# Substitutions in a nanobody directed at a bacterial HPr domain-containing protein

The target was a bacterial HPr domain-containing protein, with the sequence: MVSQDILIINRLGLHARAAAQLVRLANEYPCDIRLAKDGQVKNAKSVMDVLMLGATKDTTLKVSADGEKEEEALEAIAALFGAYFNELE

The starting nanobody, numbered sequentially rather than by an antibody scheme, was: QVQLQESGGGLVQPGGSLRLSCAASGFTSDRYTLSWVRQAPGEGREWVSSIIRRSGRTYYDDSVKGRFTIARDNVKNTLYLLMDSLKSDDTAVYYCTTYHYVGGSEPPFQVWGQGTQVTVSS

Predicted structure:
């Protein structure tokens, strides 16, 4: 299992479009992927779970990946956050 | 410390081309993304393009696809934005920025350059 902190930098945070992109990316990997905020842990492969975090800009999340290709999955997800989910700042 | 300095902005006619450069130094790992973000007068910041350091994968906002190209020179540690077919709507201050996700005990962080002005007018 690998994990790291990720800062939300896009203006709208983990709203519907960003959540969909995150879930689509997470589902490309076979490993178990989780997002944690304020003691809540959610499945990164479920749009509803990601939306329920209510994570906004300047929030720090912990992302974890456990299983096959866990390091590649963690890298790809961190980079998506750093690429603003392909949306306005 | 990571430091970023943009250059290459200027005044250009519609349909013209510019190449922006971002000189970068002070990296301690290869776990980061590089991006161009722009801000027009009276507007919020608008993400333009990103490149992932480790994979080289690139992303573009729909408004610039096919006109702008992001590229990185690993030897010179320089990020470029090649802008073709410029329009008046592209007028903005263009910032180079990096997002660092080193991991371990180090929290993620961003670094911003000072910006370079691009003006597209006839």
């Amino acid at each position: 299992m690998v994990s790291q902190d990720i800062l939300i930098i896009n203006r709208l945070g983990l709203h519907a479009r960003a959540a969909a992109q995150l879930v689509r990316l997470a589902n490309e990997y076979p490993c178990d992927i989780r997002l944690a905020k304020d003691g809540q842990v959610k499945n990164a492969k479920s749009v509803m779970d990601v939306l329920m975090l209510g994570a906004t800009k300047d929030t720090t999340l912990k992302v974890s990946a456990d299983g096959e290709k866990e390091e590649e999955a963690l890298e790809a997800i961190a980079a998506l956050f750093g690429a603003y989910f392909n949306e306005l700042e | 410390q990571v430091q970023l300095q943009e250059s290459g902005g200027g005044l250009v006619q519609p349909g013209g081309s510019l190449r922006l450069s971002c000189a970068a130094s002070g990296f301690t790992s290869d776990r980061y993304t590089l991006s161009w973000v722009r801000q027009a007068p009276g507007e919020g910041r608008e993400w333009v393009s990103s490149i992932i350091r480790r994979s080289g994968r690139t992303y573009y906002d729909d408004s610039v696809k096919g006109r702008f190209t992001i590229a990185r020179d690993n030897v010179k540690n320089t990020l470029y934005l090649l802008m073709d077919s410029l329009k008046s709507d592209d007028t903005a201050v263009y910032y180079c920025t990096t997002y660092h996700y080193v991991g371990g005990s180090e929290p993620p962080f961003q670094v911003w350059g000072q910006g370079t002005q691009v003006t597209v007018s006839s």

All structures and binding effects were predicted computationally, and none was measured.

## 1. S35D and P108V

The mutant carrying S35D and P108V was predicted to bind far worse than the starting sequence, which remained the working design. Binder Pro108, in CDR3, had rested against the target strand at Asp5, Ile6 and Leu7, while Ser35, in CDR1, had grazed target Gly82 and Tyr84. The mutant could not be placed reliably on the target, so its contacts were unknown.

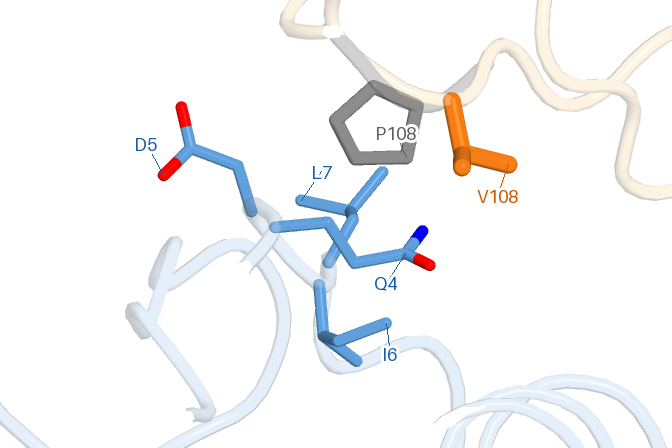
P108V laid onto the earlier pose, with the old side chain in gray, the new one in orange and target Gln4, Asp5, Ile6 and Leu7 in blue. Each close-up shows one of several predicted models, with close polar atoms joined by dashes; some don't hold up in repeat predictions, and the text doesn't count them.

## 2. Y99L and G103T

Y99L with G103T was a large loss for predicted binding and gave no dependable complex. In CDR3, Tyr99 had hydrogen-bonded to the backbone of target Leu7 and packed against Leu7, Ile9 and Gly82, whereas binder Gly103 had only brushed target Gln4. Leucine lacks both the ring and the hydroxyl, making Y99L the more plausible cause, although it was not isolated.

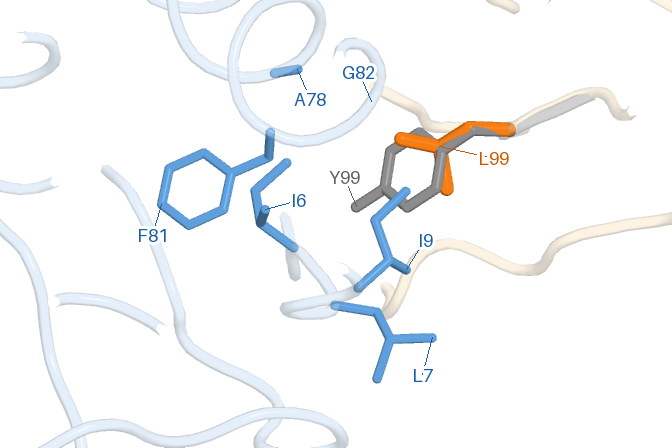
Y99L laid onto the earlier pose, among target Leu7, Ile9, Phe81 and Gly82.

## 3. T33I and Q110L

The T33I and Q110L variant lost modelled affinity, and its placement was uncertain. Thr33 of CDR1 had touched the target helix at Ala79 and Gly82, hydrogen-bonding to the latter's backbone. Gln110 of CDR3 had met target Ile9 and hydrogen-bonded to Tyr84. Neither new side chain could form such bonds, which may have contributed.

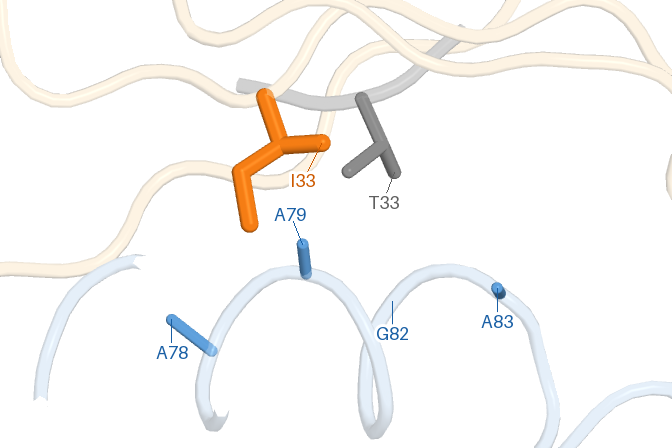
T33I beside target Ala78, Ala79, Gly82 and Ala83.

## 4. I52F, Y99W and Y101L

If tested, I52F with Y99W and Y101L would be expected to fall far behind the working design. Ile52 of CDR2 had contacted target Ala79. Tyr101 of CDR3 had lain against target Glu75 and Ala78, hydrogen-bonding to Glu75 and, through its own backbone, to Gln4. No credible pose emerged, perhaps because three contacting side chains changed shape at once.

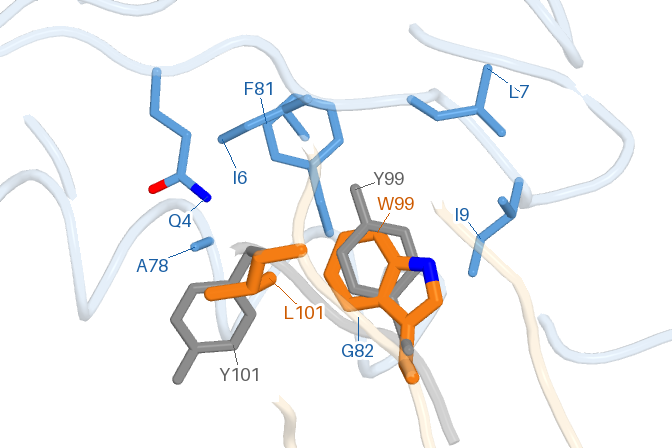
Y99W and Y101L with target Gln4, Leu7, Ile9, Ala78 and Gly82.

## 5. S35V and P108N

S35V and P108N made what was predicted to be a much poorer binder, without a well-defined pose. Both mutants altering this pair had thus fared badly despite opposite choices of polarity. Loss of the rigid proline against target Asp5 to Leu7 was one possible explanation, and a need for a small residue at binder position 35 was another.

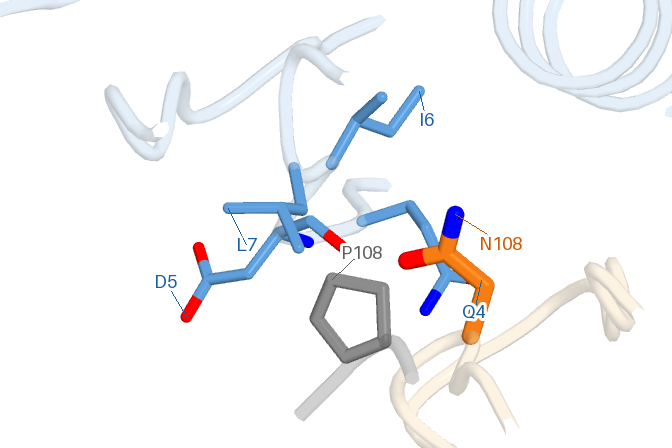
P108N alongside target Gln4, Asp5, Ile6 and Leu7.

## 6. I52K, Y99F and Y101K

With I52K, Y99F and Y101K, computed affinity worsened sharply, and no trustworthy complex was obtained. The lysines brought charge to positions that had contacted the nonpolar target residues Ala79 and Ala78. Phenylalanine kept the ring of binder Tyr99 but lacked its hydrogen-bonding hydroxyl. Any of these changes could have been costly.

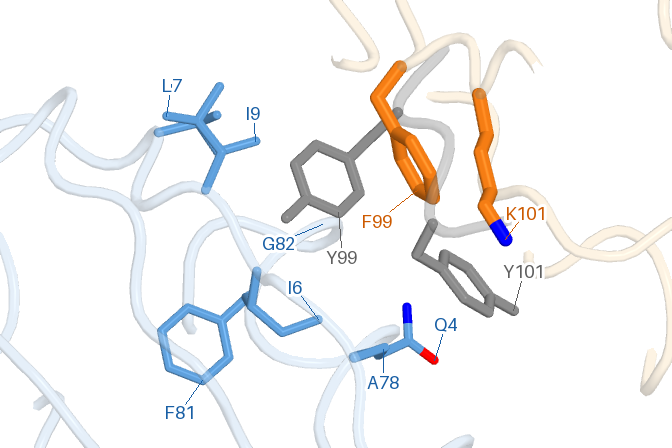
Y99F and Y101K laid onto the earlier pose, near target Gln4, Leu7, Ala78 and Gly82.

## 7. Y99H and Y101F

Relative to the working design, Y99H with Y101F was predicted to be far worse and could not be positioned with confidence. Both side chains remained aromatic, suggesting that rings alone were insufficient. The reach or hydroxyl of at least one tyrosine, previously bonded to target Leu7 or Glu75, probably mattered.

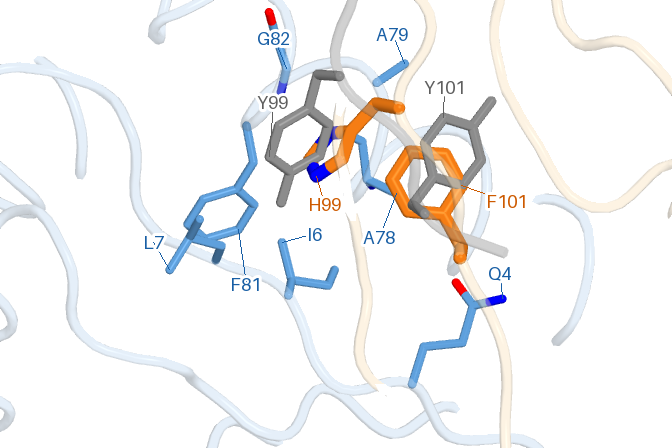
Y99H and Y101F among target Gln4, Leu7, Ala78 and Phe81.

## 8. Y99L and G103R

Y99L with G103R was a heavy loss for modelled binding, again leaving the pose unresolved. Leucine at binder position 99 had now fared poorly with two different residues at 103. This pointed toward the lost tyrosine contacts with target Leu7, Ile9 and Gly82, without excluding a cost from enlarging binder Gly103.

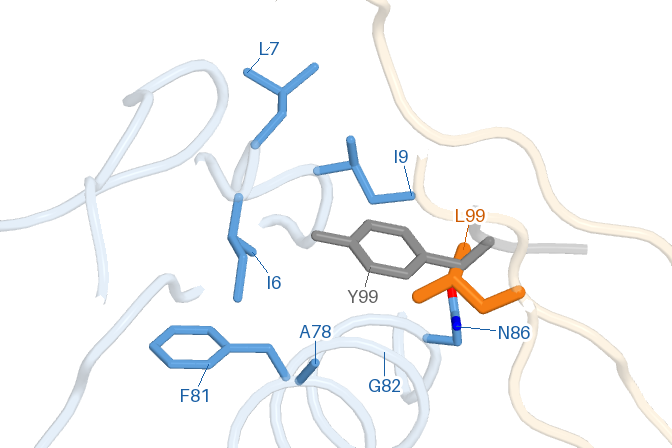
Y99L with target Ile6, Leu7, Ile9, Phe81 and Gly82.

## 9. T33V, R54S and G103S

The variant combining T33V, R54S and G103S gained greatly in predicted affinity and became the working design. Binder Val33, similar in size to threonine but nonpolar, gave up the bond to target Gly82 and settled against Ala78 and Ala79. The new serines made only glancing contacts, Ser54 with target Glu75, as arginine had, and Ser103 with target Gln4 and Asp5.

The pose also shifted. In CDR2, Ile52 now packed against target Glu75, Ser55 hydrogen-bonded to it, and Arg57 reached target Glu72. Binder Trp47 left target Tyr84 and Glu87, and binder Ser50 left target Ala83. A better fit along the helix may have explained the gain, but no single substitution could be credited.

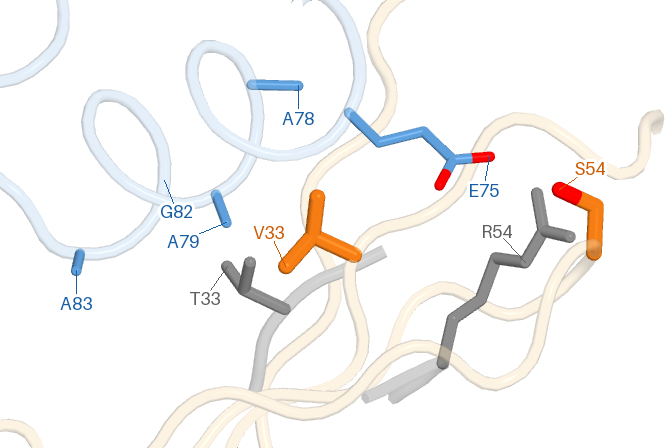
T33V and R54S beside target Glu75, Ala78, Ala79 and Gly82.

## 10. R57N and Y99I

R57N with Y99I was expected to come out far behind the working design, and yielded no reliable pose. Binder Arg57 had formed salt bridges with target Glu72 and Glu75, which a neutral asparagine could not replace. Isoleucine, in turn, could not supply the hydrogen bond to target Leu7 and probably fitted differently among Ile6, Ile9, Phe81 and Gly82.

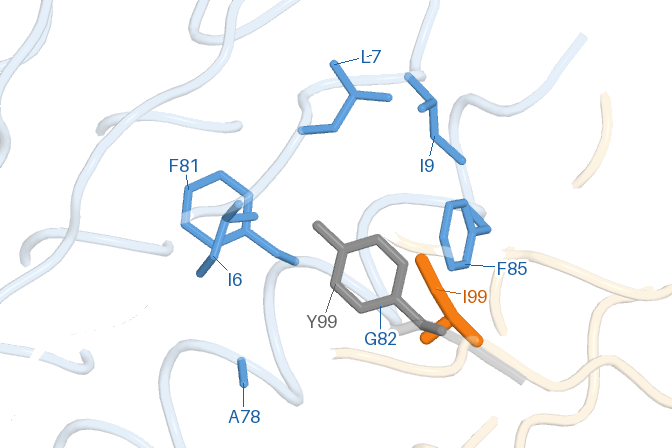
Y99I among target Ile6, Leu7, Ile9, Phe81 and Gly82.

## 11. V102G

V102G left the binder about on par with the working design in predicted affinity and was not adopted here. Val102 of CDR3 had skimmed target Gln4 and Asp5, whereas glycine made a backbone-to-backbone hydrogen bond with Asp5. Binder Pro108 gained packing on the target strand, but binder Phe109 left target Leu7 and binder Tyr59 left target Ala76, so gains and losses may have cancelled.

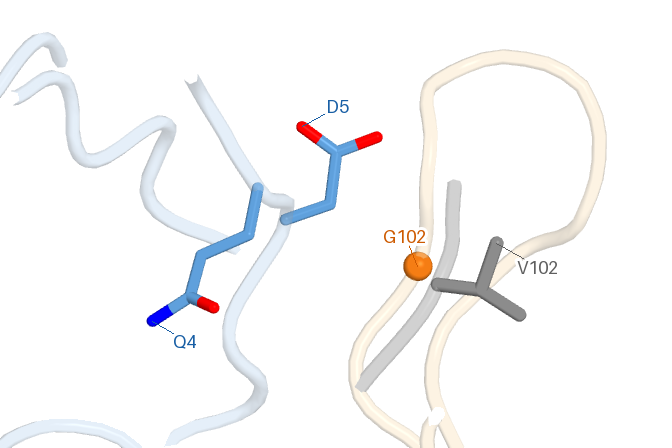
V102G next to target Gln4 and Asp5.

## 12. V102G and Q110E

With V102G and Q110E together, computed affinity improved, and both were carried forward. Binder Gly102 again bonded to the backbone of target Asp5. Binder Glu110 kept the hydrogen bond to target Tyr84, while its packing moved from Tyr84 to Ile9. Since V102G alone had been neutral, Q110E appeared responsible, at least in this pairing, possibly because a carboxylate accepts a strong hydrogen bond from tyrosine. The gain came despite loss of the salt bridge between binder Arg57 and target Glu72.

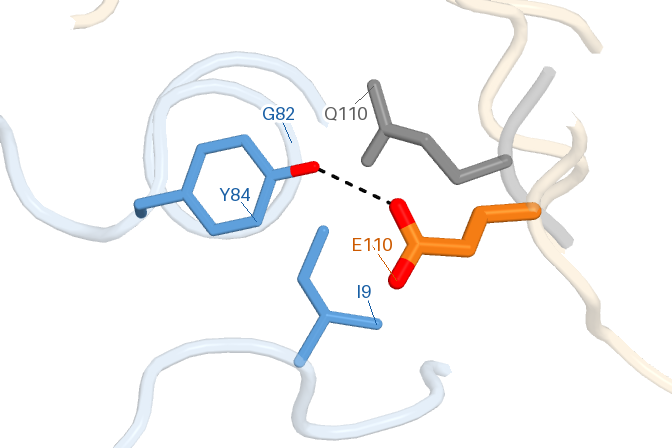
Q110E with target Ile9, Gly82 and Tyr84.

## 13. S55D

Against the working design, S55D was predicted to bind far worse. Binder Ser55 had hydrogen-bonded to target Glu75, and aspartate would put a second negative charge beside that carboxylate. Repulsion was a reasonable inference, although the mutant's pose was too uncertain to show it.

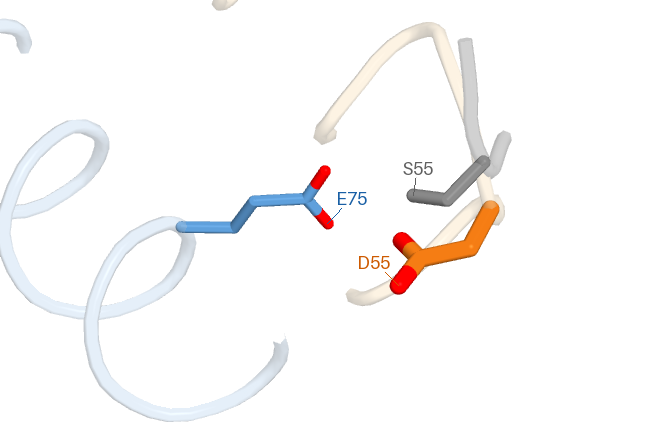
S55D beside target Glu75.

## 14. I52G, Y99H and E110L

I52G, Y99H and E110L together were a large loss for predicted binding. Binder Gly52 scarcely reached target Glu75, where isoleucine had packed. Binder His99 hydrogen-bonded to the backbones of target Leu7 and Gly82 but lost packing against Ile6, Leu7 and Ile9. Binder Leu110 still touched target Ile9 without bonding to Tyr84. Each position thus gave something up, and their shares could not be separated.

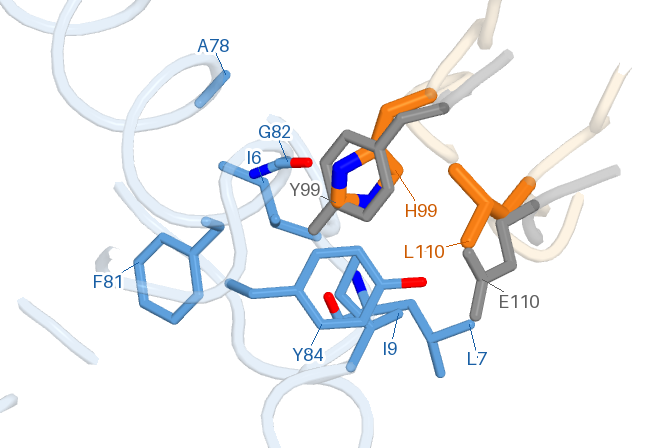
Y99H and E110L among target Leu7, Ile9, Gly82 and Tyr84.

## 15. G104R

The G104R variant gained modelled affinity and became the working design. The backbone of Gly104 in CDR3 had hydrogen-bonded to target Asp5, yet arginine made no persistent contact. Elsewhere, binder Arg31 met target Gln4, binder Arg57 returned to target Glu72, and binder Tyr59 bonded to the backbone of target Ala76, while binder Tyr99 and Pro108 lost some strand packing. The benefit seemed indirect, as the local contacts did not explain it.

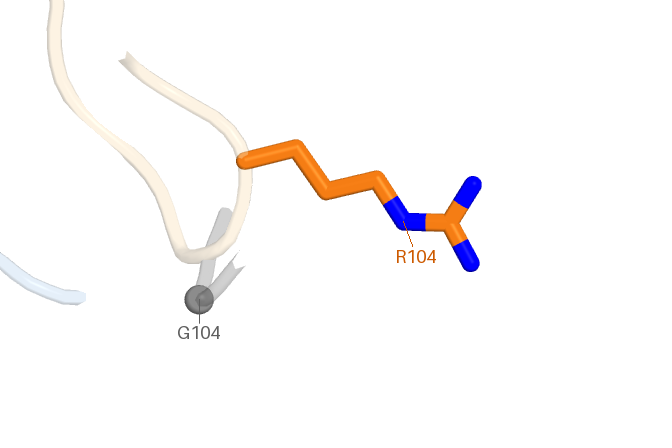
G104R, with the old binder laid onto the new pose and no target residue near enough to be drawn.

## 16. G102Y

If tested, G102Y would be expected to trail the working design. Tyrosine lost the backbone hydrogen bond to target Asp5 and only brushed Gln4 and Asp5, much as valine had. Glycine probably allowed a backbone approach that the larger residues disfavored. A restored salt bridge from binder Arg57 to target Glu72 evidently did not compensate.

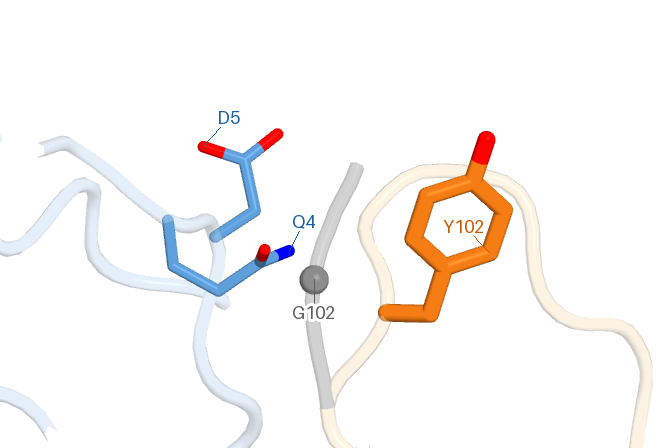
G102Y next to target Gln4 and Asp5.

## 17. R31A, V33L and I52M

R31A, V33L and I52M gave a binder predicted to be much poorer. Binder Ala31 lost the contact with target Gln4, binder Leu33 exchanged target Ala78 for Gly82, and binder Met52 touched target Ala79 as well as Glu75. The pose shifted, and framework Val37 and Arg45 came away from target Leu88. Longer side chains against the helix may have displaced the nanobody.

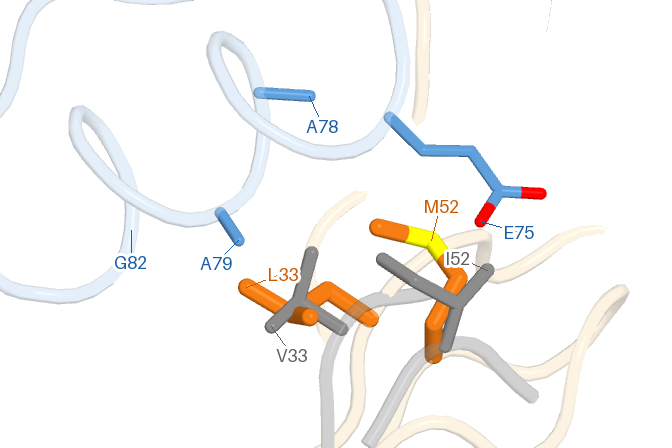
V33L and I52M beside target Glu75, Ala78, Ala79 and Gly82.

## 18. R57Y and E110M

With R57Y and E110M, computed affinity fell steeply, and no convincing complex was found. Tyrosine could not reproduce the salt bridge from binder Arg57 to target Glu75, and methionine was a poor substitute for glutamate as a hydrogen-bond partner of target Tyr84. Either loss might have sufficed.

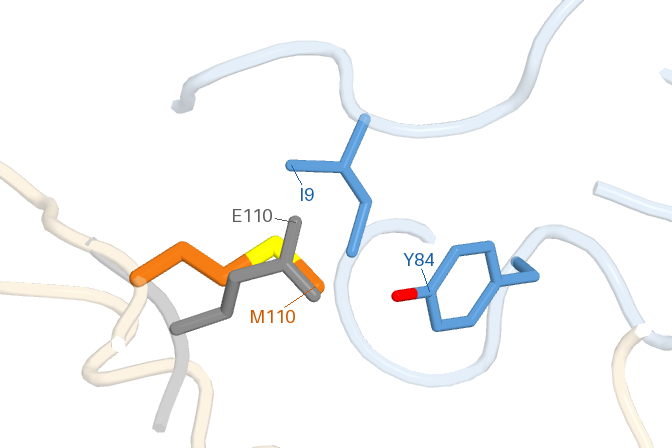
E110M with target Ile9 and Tyr84.

## The best design and the target's preferences

The best design carried T33V, R54S, V102G, G103S, G104R and Q110E, and was predicted to bind far better than the start, through a confidently modelled interface. Its sequence was: QVQLQESGGGLVQPGGSLRLSCAASGFTSDRYVLSWVRQAPGEGREWVSSIIRSSGRTYYDDSVKGRFTIARDNVKNTLYLLMDSLKSDDTAVYYCTTYHYGSRSEPPFEVWGQGTQVTVSS

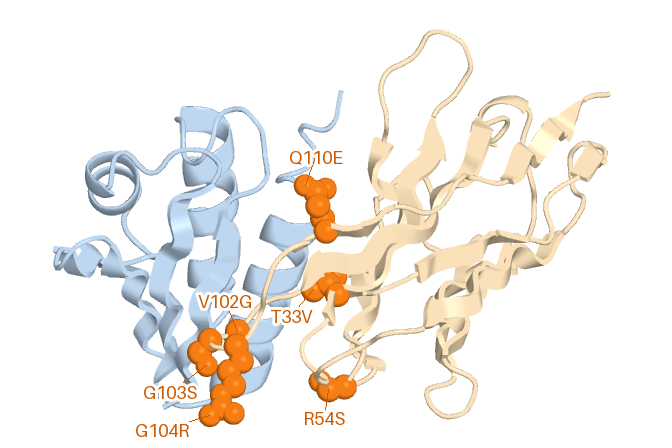
The whole final complex, with the target in pale blue, the binder in pale orange and side chains differing from the start as orange spheres.

The predictions favored a binder spanning the target's strand and helix. Tyrosine at binder position 99 packed against both and bonded to the backbone of target Leu7, and every mutant replacing it fared much worse, although none changed it alone. Binder Tyr101 also bridged the two surfaces, while glycine at 102 permitted backbone pairing with target Asp5. Along the helix, the preferred binder combination was a compact, nonpolar Val33 against target Ala78 and Ala79, with Ile52 for packing, Ser55 for hydrogen bonding and Arg57 for positive charge around target Glu75. Binder Glu110 and framework Trp112 hydrogen-bonded to target Tyr84, and arginine was favored at binder position 104 without a steady contact.

The predictions argued most directly against aspartate at binder position 55 and tyrosine at 102. Less directly, they disfavored longer side chains at 33 and 52, nonpolar residues at 110, removing the charge at 57, and replacing binder Tyr99, Tyr101 or the Ser35 and Pro108 pair.